Mutating a minibinder against nicotinate-nucleotide adenylyltransferase

The target was nicotinate-nucleotide adenylyltransferase from Flavobacteriaceae.

Target sequence: MKTYVIGLLFLGFTNLMIAQNDLAVLSTPNPTVYSKTTKSVKNLDYLSTVSKLDISKKVLKLQDIVAHYNIKTHKVYNPKSSTTYTVNFKEGENSLSAIYDKNGNLLKCHEQYQNIKLPYVLSSEVIKANPGYSLNEVYCNIEYTKDHETDIKYRVVLKNGKKTKTVILDL

Starting minibinder sequence: QEEEEYLTNDEVVAELLEILEESGFDSDYSEEELEELIEFFASITVLIKKNSDGSNFFLSSSSSSSESSQ

All structures and effects described here were computed rather than measured, and real binding may differ.

Round 1 changed S to G at position 43, in the binder's second helix, where serine grazed target K90 and E91. The computed result was essentially unaltered binding. Glycine stayed in marginal contact with both, suggesting that the hydroxyl had contributed little. The starting design remained the parent sequence.

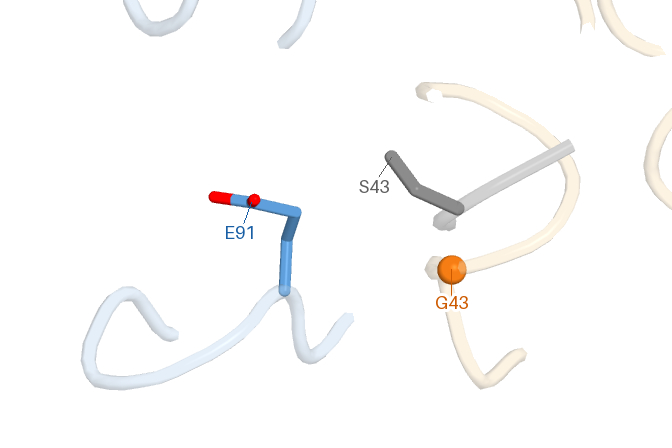
S to G at position 43 near target E91, with the old side chain gray, the new one orange and target residues blue. The close-ups each come from a single predicted structure, whose polar contacts are dashed; the text follows the consensus of the predictions, so the two can differ.

Round 2 changed K to A at position 50, in the binder's second strand, where lysine lay against target T83 and Y85. According to the structural model, this left binding about the same. The binder moved, and alanine kept the contact with Y85 but not T83. The long side chain seemed dispensable in this background, but the mutation was not retained.

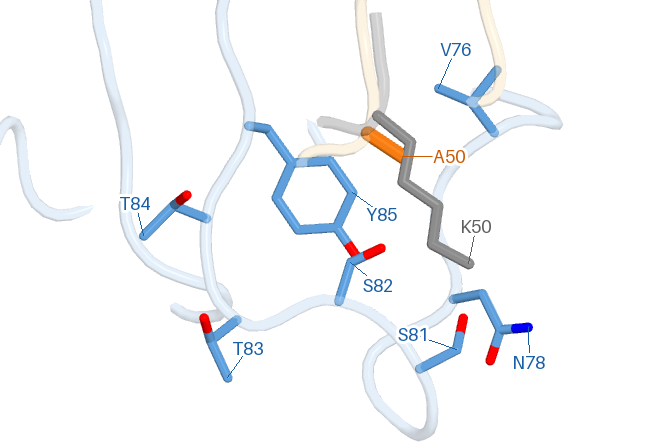
K to A at position 50, with target V76, T83 and Y85.

Round 3 made two loop mutations, E to F at position 3 and S to E at position 52. E3 had brushed target V76, and S52 had formed a backbone hydrogen bond with target T83. For this binder, the pair was predicted to be roughly binding-neutral. Phenylalanine still only skimmed V76, finding little surface to cover, and E52 lost the hydrogen bond as the binder shifted. Neither mutation was kept.

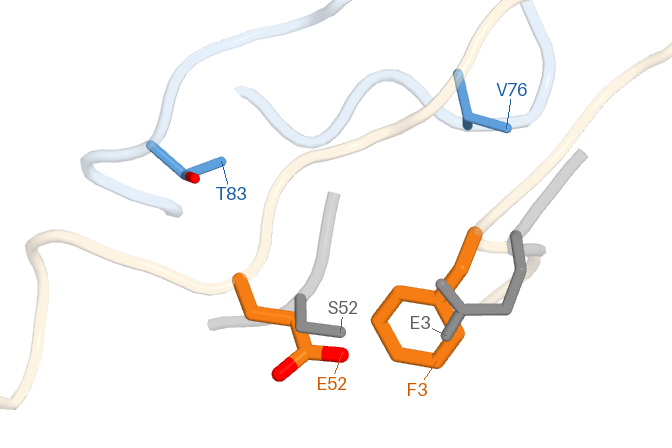
E to F at position 3 and S to E at position 52, with target V76 and T83.

Round 4 changed E to D at position 2 and L to V at position 37. The loop residue E2 had lightly touched target K75 and V76, while L37, in the second helix, rested on target K61. Computed binding was little changed. In an adjusted pose, D2 grazed only V76 and V37 scarcely reached K61. These contacts appeared to matter little, and the parent sequence stood.

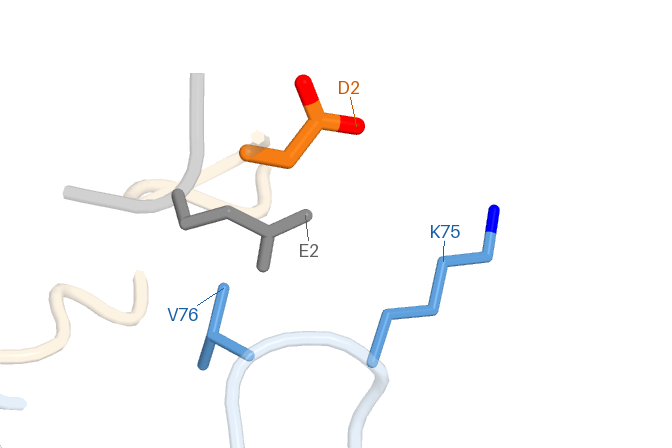
E to D at position 2, with target K75 and V76.

Round 5 changed D to A at position 10, a residue of the binder's first helix with no lasting target contact. The model left binding largely unaffected. Although the binder moved, alanine made no lasting contact either, as would be expected away from the interface. It was not adopted.

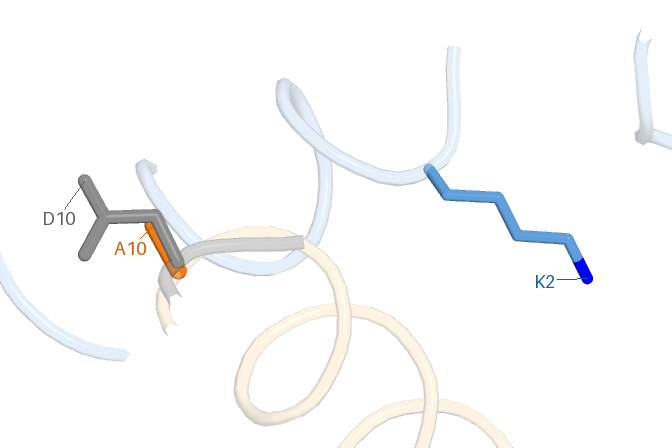
D to A at position 10, with target K2.

Round 6 changed V to W at position 46 and N to T at position 51. V46, in the second strand, had pressed against target F89. N51, in the following loop, had hydrogen-bonded to target T83, T84 and T86 and lain against T84 and Y85. The pair was predicted to hinder binding severely and was discarded. The model could not place the binder reliably, so no new contacts could be read. Tryptophan may have been too bulky beside F89, or threonine unable to reproduce the hydrogen bonds of the asparagine amide, but the two effects were not separated.

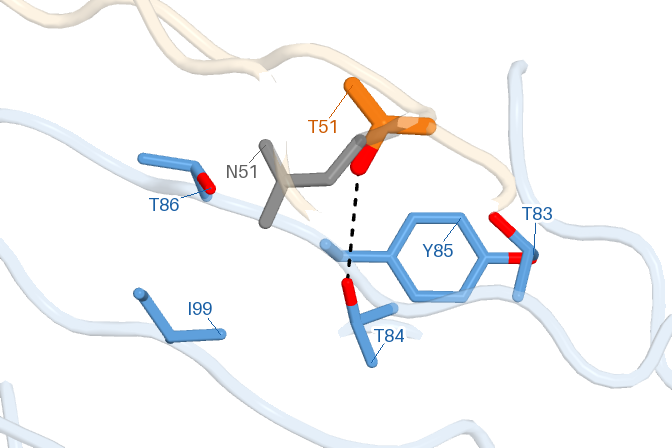
N to T at position 51, with target T83, T84, Y85 and T86.

Round 7 changed L to N at position 7 and E to S at position 21. The loop residue L7 had leaned on target H74, and E21, in the first helix, on target L9 and F13. The calculation gave much weaker binding, and both mutations were dropped. Neither new residue held a target contact, and binder I48 slid from target Y69 toward I71. The E21 contact with F13 had also vanished in rounds 1 to 5 without penalty, which cast suspicion on the loss of leucine's nonpolar cover for H74, though it was not tested alone.

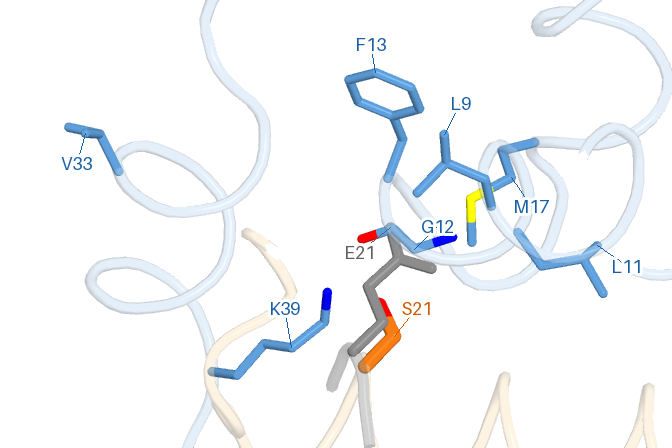
E to S at position 21, with target L9 and F13.

Round 8 again changed L to V at position 37, beside target K61, now with T to V at position 45, whose backbone hydrogen-bonded to that of target K90. According to the model, binding was about unchanged. V37 again drew back from K61, while V45 preserved the bond. Pairing between strands relies on main-chain atoms, which probably explained why an equally branched side chain was tolerated. The parent sequence stayed as it was.

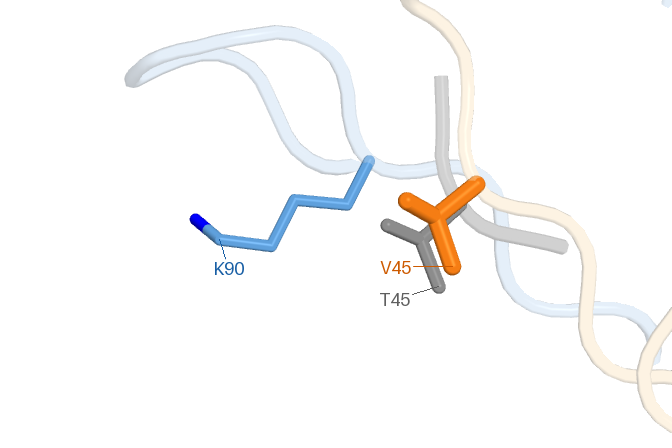
T to V at position 45, with target K90.

Round 9 changed L to F at position 20 and S to N at position 23, both in the first helix. L20 had made no persistent target contact, whereas S23 had hydrogen-bonded to target D64 and touched H68. Together the mutations were predicted to help binding, and the double mutant became the parent sequence. N23 kept the H68 contact but not the hydrogen bond, and F20 had no persistent partner. As the binder repositioned, its F57 reached target L107 and its S52 lost the bond to T83. A better overall fit may have been responsible, but neither mutation could be credited alone.

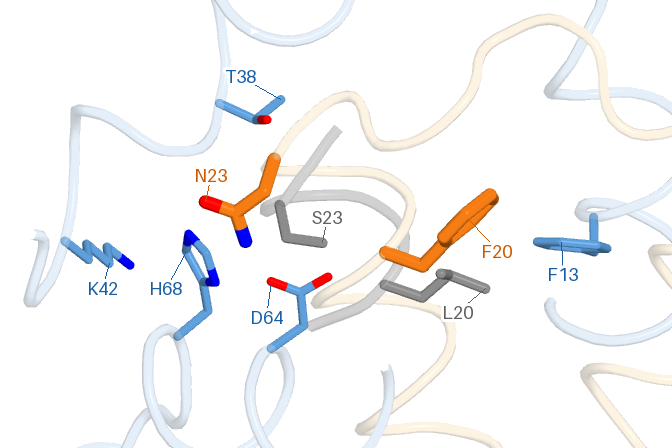
L to F at position 20 and S to N at position 23, with target F13, D64 and H68.

Round 10 changed S to V at position 64, in the binder's third helix, where serine had no regular contact with the target. Computed binding was about that of the new parent sequence. Valine also stayed clear of the target, and binder F57 left target L107 without evident cost. The mutation was set aside.

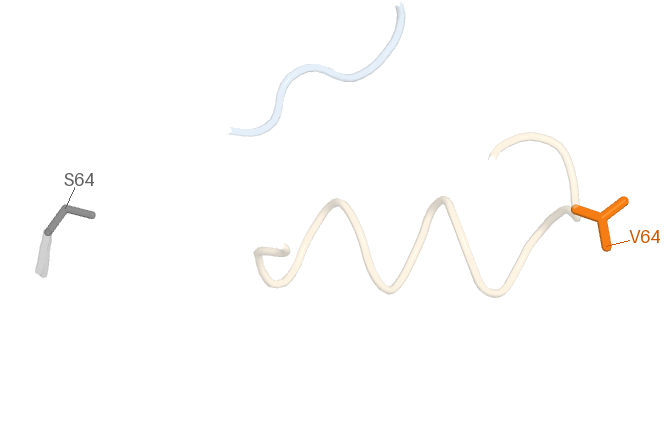
S to V at position 64, with the old binder overlaid on the new pose and no target residue close enough to draw.

Round 11 changed the same noncontacting residue, S to K at position 64. According to the model, this increased binding, and the variant became the parent sequence. Lysine did not engage the target, but the binder resettled and its S52 regained the backbone hydrogen bond to target T83. Direct contacts did not explain the gain. Lysine suits a helix better than serine or valine and offsets some of this binder's negative charge, so an indirect effect was plausible.

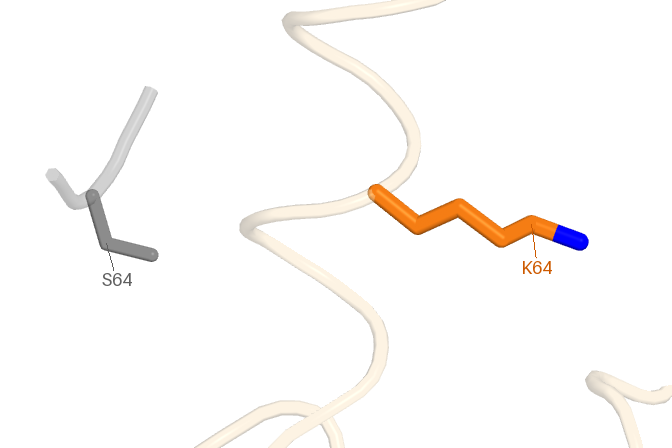
S to K at position 64, with the old binder overlaid on the new pose and no target residue close enough to draw.

Round 12 changed E to K at position 5 and L to I at position 47. E5, in the first strand, had lain against target H74 and K75 and hydrogen-bonded to the K75 backbone. L47 had paired through its backbone with target N88. The combination was predicted to hinder binding and was rejected. I47 maintained the pairing, but K5 came away from the target, and binder F25 and I48 lost target H68 and Y69, respectively. Placing a positive charge beside K75 was the likelier cause, although isoleucine could have contributed.

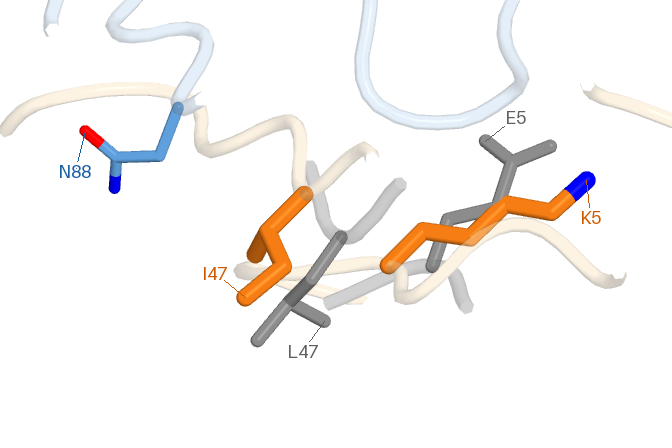
E to K at position 5 and L to I at position 47, with target N88 and the old binder overlaid on the new pose.

Round 13 changed I to M at position 44, in the loop before the second strand, where isoleucine nestled against target L62 and E91. The computed outcome was weaker binding, so isoleucine stayed. Methionine reached target I65 and F89 as well, but the binder shifted and its S52 lost the bond to T83. Wider contact was thus no guarantee of a better fit, and the compact, branched isoleucine may have seated the strand better than a long, flexible chain.

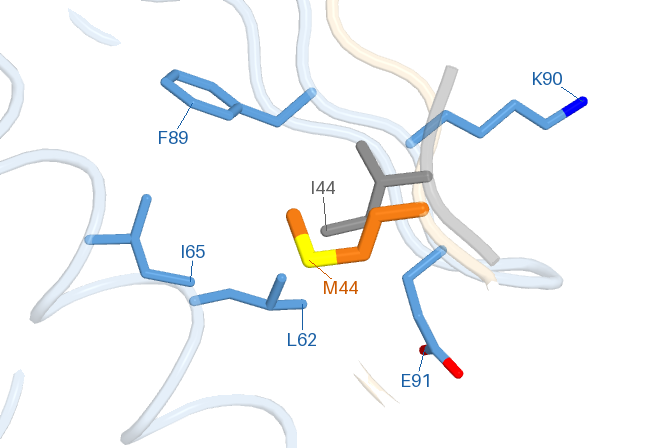
I to M at position 44, with target L62, I65, F89 and E91 and the old binder overlaid on the new pose.

Round 14 changed S to K at position 52, the loop residue whose backbone bonded to target T83. The model indicated decreased binding, and serine was retained. The hydrogen bond survived a shift in pose, so the contacts offered no explanation. Since glutamate had been tolerated here in round 3, in an earlier background, charge seemed a more likely problem than size.

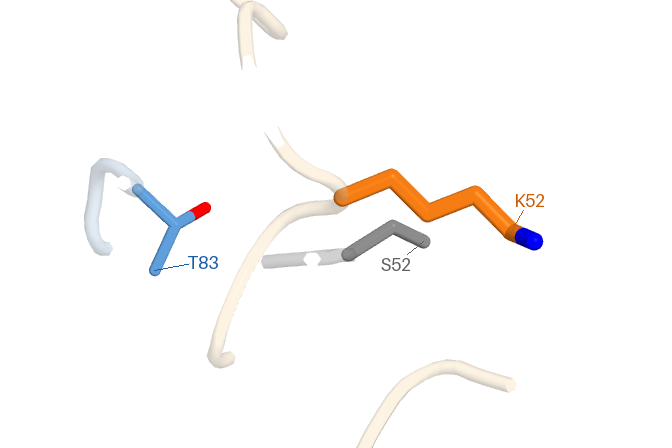
S to K at position 52, with target T83.

Round 15 combined E to R at position 18, a first-helix residue without a stable target contact, with K to A at position 50, which had rested on target T83 and Y85. The pair was predicted to hinder binding greatly and was not kept. R18 found no partner, and A50 touched target V76 and Y85. Binder E15 exchanged its hydrogen bonds to target Y69 and H74 for one to T73, and binder E5 lost contact with H74. Because alanine alone had been neutral in round 2, the charge reversal may have disturbed the first helix, but the parent sequence had also changed since then.

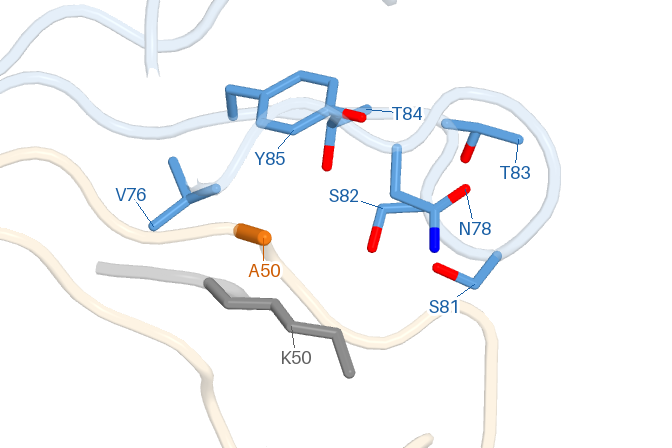
K to A at position 50, with target V76, T83 and Y85.

The best design was that of round 11, carrying L to F at position 20, S to N at position 23 and S to K at position 64. It was predicted to bind far better than the starting design, with a confidently modelled interface in which F20 now lay against target K61 and I65.

Final sequence: QEEEEYLTNDEVVAELLEIFEENGFDSDYSEEELEELIEFFASITVLIKKNSDGSNFFLSSSSKSSESSQ

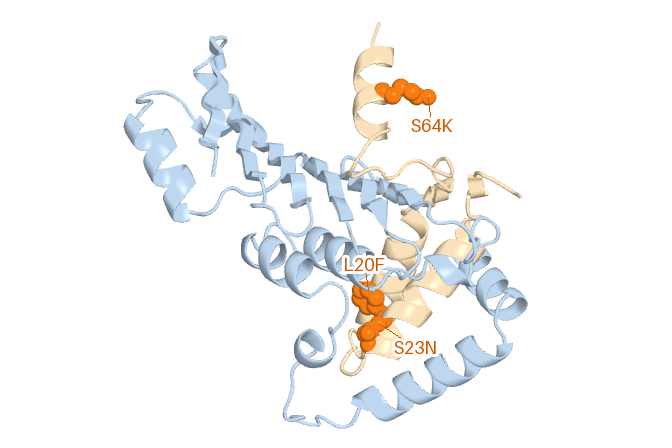
The final complex, with the target pale blue, the binder pale orange and the side chains that differ from the start as orange spheres.

For this target, the predictions favored a binder strand whose backbone at positions 45, 47 and 49 paired with target K90, N88 and T86, followed by an asparagine at 51 hydrogen-bonding around T84. Branched nonpolar residues at binder positions 44, 46 and 48 covered target L62, F89, Y69 and V87, while phenylalanines at 20, 40 and 41 met the target helix bearing K61 and I65. Near target Y69, H74 and K75, the favored binder residues were glutamates at 5 and 15 and leucine at 7. Asparagine at 23 sat against target H68, and lysine at 64 appeared to help from outside the interface.

The predictions argued against methionine at binder position 44 and lysine at 52. Less certainly, because they were tried only in pairs, they discouraged positive charge at 5 or 18, a polar residue at 7, serine at 21, tryptophan at 46 and threonine at 51.